A lone tryptophan stands out in this site on small ribosomal subunit protein bS20 from a Bacteroidota bacterium. It sits on a helix among leucines, a tyrosine and many positively charged side chains, with a short loop nearby. The binder is an antibody Fv, numbered sequentially along each chain.

The target: MAAPTKKKKKTARSKSALKRQRQIERRRARNLVWKAKLRQALRALRKETDPTKLPQLLRAAHSIIDRVARRNIIHRNKAARYKSRLAHWVAQRLANRSA

The starting antibody: VH: QVQLVESGGGVVQPGRSLRLSCAASGFTFSDYDMHWVRQAPGKGLEWVALIWIDGSEKYYSDSVKGRFTISRDNSKNTLYLQLKSLRPDDTAVYYCVGTDGFSYFDFYDHWGQGTLVTVSS VL: DIQMTQSPSSLSASIGDRVTITCRASRHIRYLLNWYQHKPGRAPKLLIYEASRLQAGVPSRFSGSGSGTDFTFTISSLQPEDFATYYCQQHYDDPTAFGGGTKVDIK

Folding the sequences together gives this model.
């Protein structure tokens, strides 16, 4: 006759995994706000037709990219490259506005 | 409609060179970062190179660094890849891929159909 | 550079089966992972972005989950058109990197 099996206590690891999952979902929700701010700043920059407003819009976009990087939504090195890309884009547009 | 059409593939001997082109239409090419991605027969996808929207920065995988040169001509809506010192393991279908430089979190949804490069003796 | 380890490399399955594919990143990449479907003679097609977000026009039987280093892609009920090779791709840092692919074949 086999001895009765006792339930193994697996809940400690399972509880820790569930807590980690809930933390990940909360951070993801907060990061959605910052991703939306970034999207709006990039759209404003892309759609602006007055070249004299571009430096101000670029500074706003750079600030949001820095905050997105600080929150680890993207890697710091990628953020730096993205800021440089936008700066080159704006510089090109400003150069083309002179007659 | 968005189109990316690669050309310039063919059969070449090891050590030779090829130049691939990718003609873009249906979108503002100069707003897009452009990539080359390749697939060797029976293998997975491999990223090859990246060039920024204005050509100011270029990046290469270690497997091609020093041998391949990515370039673009925004006035012609064309992306290029110069392949030098070709090896048999460069045999692959080469895809042209675009990423919107102003929608950083929107992704690689514009792919060409590819052009085949075969390097054999 | 960030390496992506995808498993299995191939699998055989029947229509109606649940299929699960995994990717592991060599470093923490948060949610910046895509899943693509690739059929011979066609360009790869984006299915899932940001680990779990379904691309427009993609059937709901496709899903993704995970964050950090461990990611899972699932087809809940395999259809005839789903026999293809599937790839994960990180875009958290440059250069981007693909997993080795998973070929899903008819059993």

Every structure and binding outcome here is a computer prediction, and none has been measured. Each mutant is compared with the parent, the best design so far. The starting antibody has no reliably placed binding mode.

The first mutant has tyrosine in place of heavy-chain Asp54 and tryptophan in place of both light-chain Arg53 and Tyr92, and its predicted binding falls below the parent's. Neither molecule docks convincingly, so contacts cannot explain the drop.

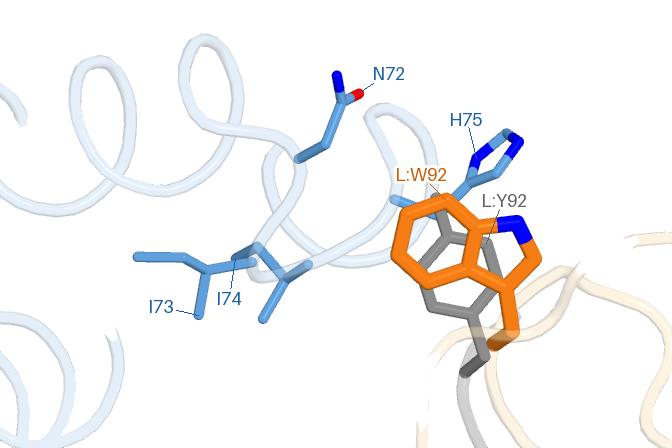
Tryptophan in place of light-chain Tyr92 near target Asn72, Ile73, Ile74 and His75, with the old side chain gray, the new one orange and the target blue. Throughout, dashed lines are the polar contacts of just the one model drawn; some don't hold up in repeat predictions, and the text doesn't count them.

The mutant with tyrosine in place of heavy-chain Phe105 is predicted to bind about as well as the parent. The change adds a hydroxyl to a ring in CDR-H3 and leaves the docking uncertain.

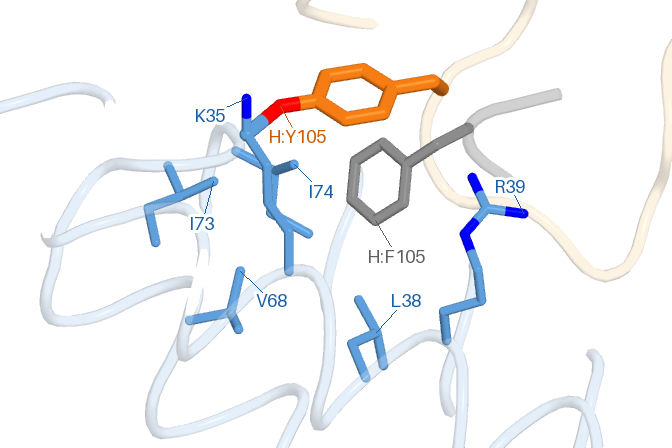
Tyrosine in place of heavy-chain Phe105, with target Lys35, Leu38, Arg39, Val68, Ile73 and Ile74.

Next come asparagine in place of heavy-chain Asp33, threonine in place of heavy-chain Tyr59 and phenylalanine in place of light-chain Tyr92, and the modelled binding is about as tight as before. There is still no dependable interface to read, and the starting antibody remains the parent.

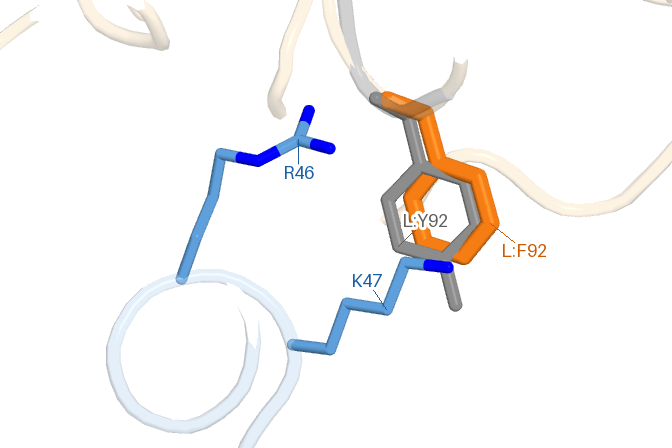
Phenylalanine in place of light-chain Tyr92 near target Arg46 and Lys47, with the old binder laid onto the new pose.

Isoleucine in place of heavy-chain Gly101: a large predicted improvement. The antibody now settles into a definite position, with this CDR-H3 residue hydrogen bonding through its backbone to target Tyr82 and resting its side chain against target Trp89. Glycine is flexible and has no side chain to bury, so isoleucine plausibly both steadies the loop and covers greasy surface. This becomes the parent.

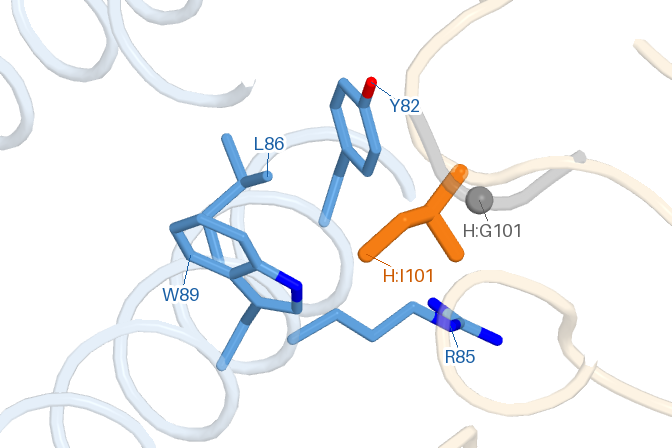
Isoleucine in place of heavy-chain Gly101, with target Tyr82, Arg85, Leu86 and Trp89.

With tyrosine in place of light-chain Leu32, predicted affinity rises. The leucine, in CDR-L1, lay against target Ile74. The tyrosine leans on target Ile73 and hydrogen bonds to its backbone, which a leucine side chain cannot do. That may outweigh the losses elsewhere, where heavy-chain Phe105 leaves target Val68 and light-chain Asp94 gives up a salt bridge to target Arg85. The change is kept.

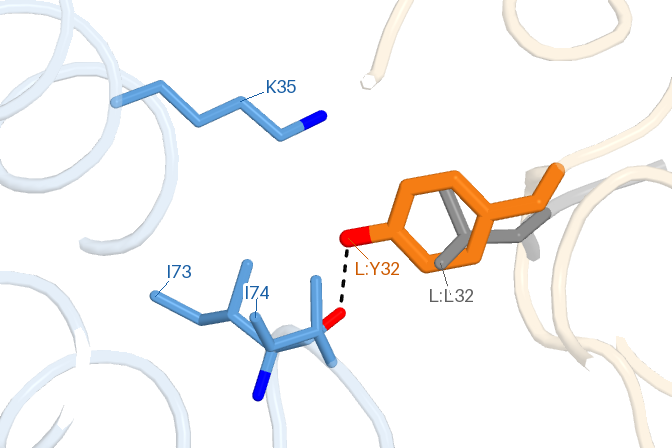
Tyrosine in place of light-chain Leu32, with target Lys35, Ile73 and Ile74.

Arginine in place of light-chain Ser52 puts predicted binding about level with the parent's. The serine, in CDR-L2, hydrogen bonded to target Arg28, while the arginine finds no lasting partner. Light-chain Tyr32 also stops leaning on target Ile73. In return, heavy-chain Asn74 gains a hydrogen bond to target Gln92, and light-chain Arg53 is no longer near the like charge of target Arg28. These shifts may simply cancel, and the parent stays.

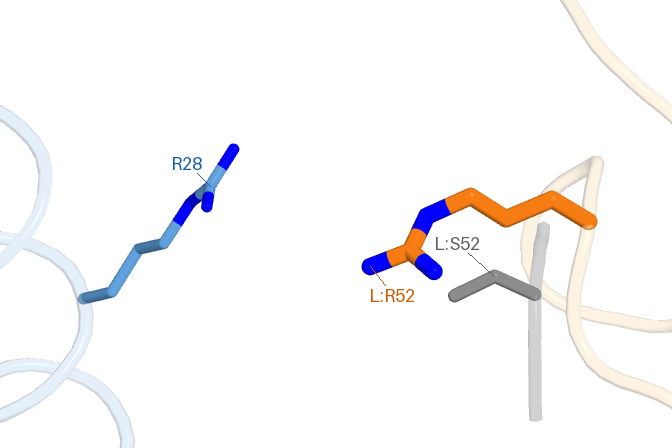
Arginine in place of light-chain Ser52, with target Arg28.

The mutant with phenylalanine in place of heavy-chain Ile101 is a stronger binder in the model. The backbone hydrogen bond to target Tyr82 survives, and the side chain trades target Trp89 for Tyr82, Arg85 and Leu86. A flat, nonpolar ring seems to fit this stretch of helix better than a branched side chain does. Heavy-chain Asp31 loses a hydrogen bond to target Trp89 and settles against target Arg46, while heavy-chain Trp52 leaves target Ser84 and His88. Phenylalanine is carried forward.

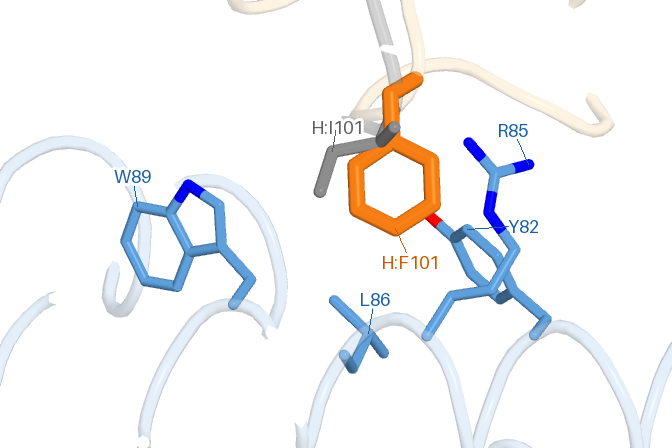
Phenylalanine in place of heavy-chain Ile101, with target Tyr82, Arg85, Leu86 and Trp89.

The next mutant combines phenylalanine in place of heavy-chain Tyr108, arginine in place of light-chain Ser52 and glutamate in place of light-chain Pro95, and it is expected to bind more tightly. None of the new side chains keeps in touch with the target, and the serine's hydrogen bond to target Arg28 is gone, so any benefit looks indirect.

Around the target's loop, heavy-chain Tyr104 gains contact with Ile74, and light-chain Arg30 now hydrogen bonds to Asn72 and lies against His75. Light-chain Tyr31 leaves target Lys35, and light-chain Tyr32 loses its hydrogen bond to target Ile73. The arginine made little difference alone in an earlier parent, and no single change can take the credit. All three are kept.

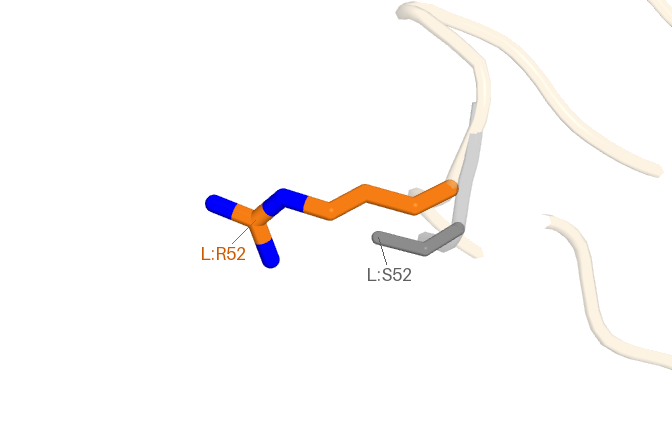
Arginine in place of light-chain Ser52, with the old binder laid onto the new pose and no target residue close enough to draw.

Asparagine in place of heavy-chain Asp31: a predicted impairment. The aspartate, in CDR-H1, lies against target Arg46 and forms a salt bridge with it, whereas asparagine only grazes that arginine and target Trp89. The two side chains are nearly the same shape, which points to the negative charge as the useful feature.

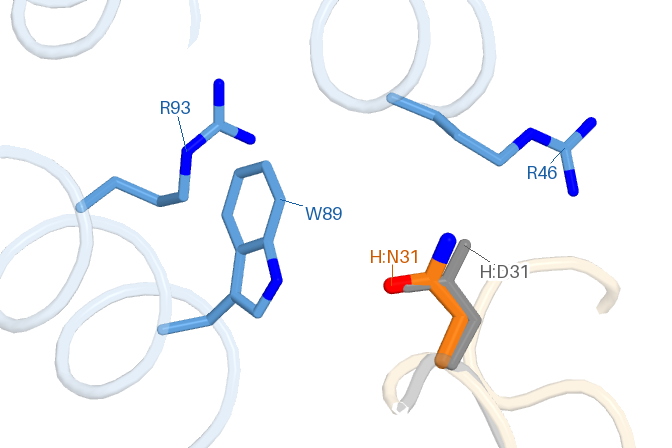
Asparagine in place of heavy-chain Asp31, with target Arg46, Trp89 and Arg93.

With phenylalanine in place of heavy-chain Tyr32, tryptophan in place of heavy-chain Phe101 and leucine in place of heavy-chain Phe105, much predicted affinity is lost. Position 32 only brushes target Arg46 either way. The tryptophan covers target Tyr82, Arg85, Leu86 and Trp89 but lacks the backbone hydrogen bond to Tyr82. The leucine holds none of the old ring's contacts with target Lys35, Leu38, Ile73 and Ile74.

The whole antibody shifts, breaking the salt bridge from heavy-chain Asp106 to target Arg39 and pulling light-chain Tyr92 off target Lys78. Too much bulk at 101 or too little at 105 could be responsible, but this mutant cannot separate them.

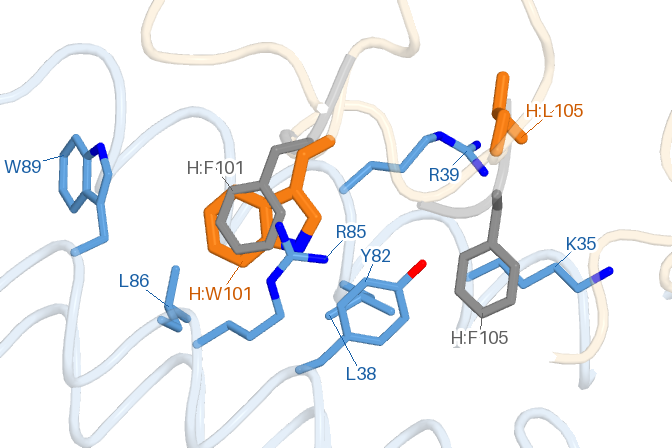
Tryptophan in place of heavy-chain Phe101 and leucine in place of heavy-chain Phe105, with target Lys35, Leu38, Arg39, Tyr82, Arg85, Leu86 and Trp89.

Glutamate in place of heavy-chain Phe102 puts predicted binding far below the parent's. The CDR-H3 ring nestles against target Arg46, Leu86 and Trp89, and with glutamate the antibody no longer docks reliably. An acid might seem a good match for the arginine, but this spot apparently needs a nonpolar surface to cover the leucine and tryptophan.

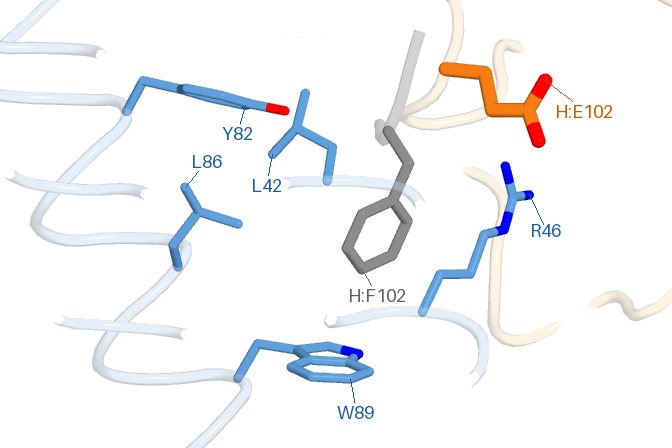
Glutamate in place of heavy-chain Phe102, laid onto the parent's pose, with target Leu42, Arg46, Tyr82, Leu86 and Trp89.

The mutant with serine in place of heavy-chain Asp100 is predicted to be a far weaker binder. The aspartate forms a salt bridge with target Arg46, and the short, neutral serine leaves the binding mode unresolved. That charge pair probably helps anchor CDR-H3.

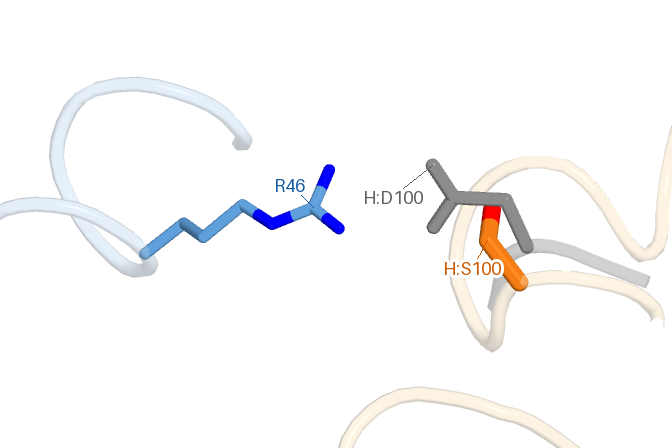
Serine in place of heavy-chain Asp100, laid onto the parent's pose, with target Arg46.

Alanine in place of heavy-chain Trp52 gives a much looser binder in the model. The CDR-H2 tryptophan lies along target Arg81 and Arg85, while alanine scarcely reaches Arg85. Arginines offer long stems and flat tips to an aromatic ring, and a methyl group is presumably too small to use them. Other contacts slip too: heavy-chain Asp31 sits less snugly on target Arg46, and heavy-chain Phe105 moves from target Lys35 and Leu38 to Arg39 as heavy-chain Tyr104 takes up Leu38.

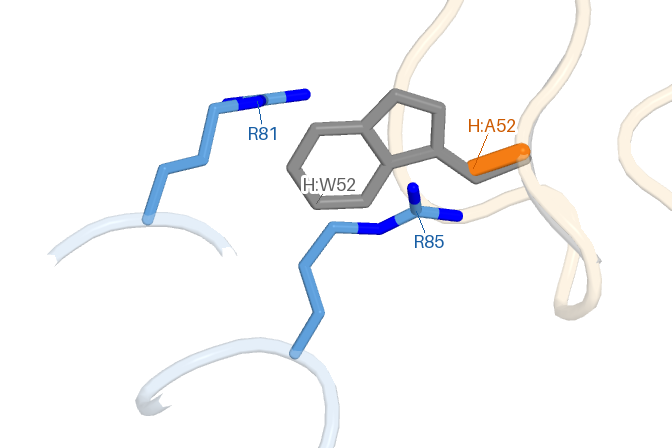
Alanine in place of heavy-chain Trp52, with target Arg81 and Arg85.

Arginine in place of heavy-chain Phe102, histidine in place of light-chain Arg30 and serine in place of light-chain Asp94: a large predicted impairment. No trustworthy docking remains. The changes remove, respectively, the ring against target Leu86 and Trp89, hydrogen bonding to target Asn72 and a salt bridge to target Arg81. A positive charge beside target Arg46 is a likely problem, though the blame cannot be divided.

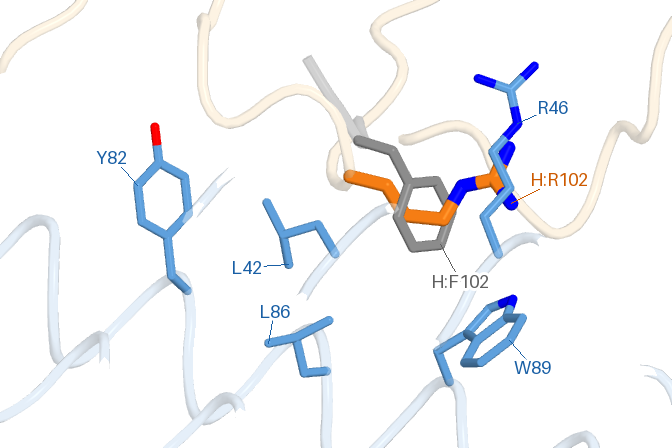
Arginine in place of heavy-chain Phe102, with target Leu42, Arg46, Tyr82, Leu86 and Trp89.

With tyrosine in place of heavy-chain Phe101, predicted affinity falls steeply. Where phenylalanine sat against target Tyr82, Arg85 and Leu86, one added hydroxyl leaves the antibody without a settled position. The space may suit nonpolar groups such as isoleucine and phenylalanine while offering no room or partner for a polar tip.

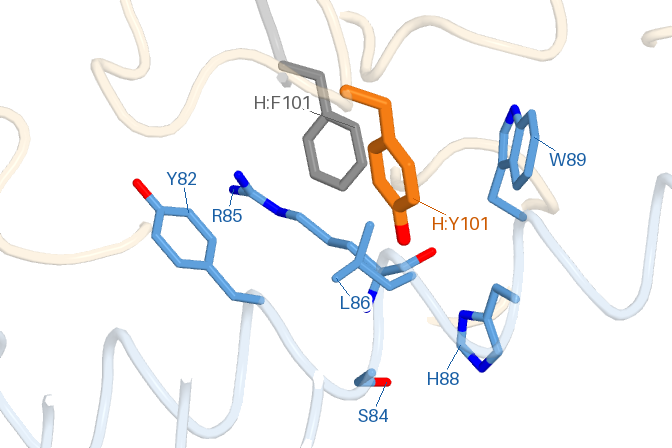
Tyrosine in place of heavy-chain Phe101, with target Tyr82, Ser84, Arg85, Leu86, His88 and Trp89.

The best design overall is therefore the standing parent, with heavy-chain Phe101 and Phe108 and light-chain Tyr32, Arg52 and Glu95. It is predicted to bind far better than the starting antibody, through a confidently modelled interface.

Its sequence: VH: QVQLVESGGGVVQPGRSLRLSCAASGFTFSDYDMHWVRQAPGKGLEWVALIWIDGSEKYYSDSVKGRFTISRDNSKNTLYLQLKSLRPDDTAVYYCVGTDFFSYFDFFDHWGQGTLVTVSS VL: DIQMTQSPSSLSASIGDRVTITCRASRHIRYYLNWYQHKPGRAPKLLIYEARRLQAGVPSRFSGSGSGTDFTFTISSLQPEDFATYYCQQHYDDETAFGGGTKVDIK

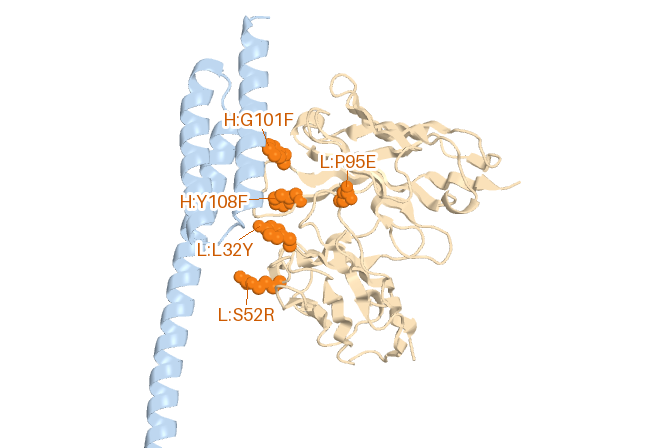
The final complex, with the target pale blue, the binder pale orange and side chains that differ from the start as orange spheres.

The predictions favor a nonpolar core ringed by acids. Phenylalanines at heavy-chain 101 and 102 cover target Tyr82, Leu86 and Trp89, with a backbone hydrogen bond from 101 to Tyr82, and a broad ring at heavy-chain 52 lies along target Arg81 and Arg85. Heavy-chain Asp31 and Asp100 both pair with target Arg46.

Less directly tested are heavy-chain Tyr104 and Phe105 against target Ile74, and the salt bridges from heavy-chain Asp33 and Asp106 and light-chain Glu50 and Asp94 to target Arg85, Arg39, Lys35 and Arg81, respectively. Light-chain Arg30 and Tyr31 hydrogen bond to the target's loop, and the favored tyrosine at light-chain 32 ends up against target Lys78.

The models argue against glycine or a hydroxyl-tipped ring at heavy-chain 101, a charge at heavy-chain 102, a tiny side chain at heavy-chain 52, and neutralizing either acid that faces target Arg46.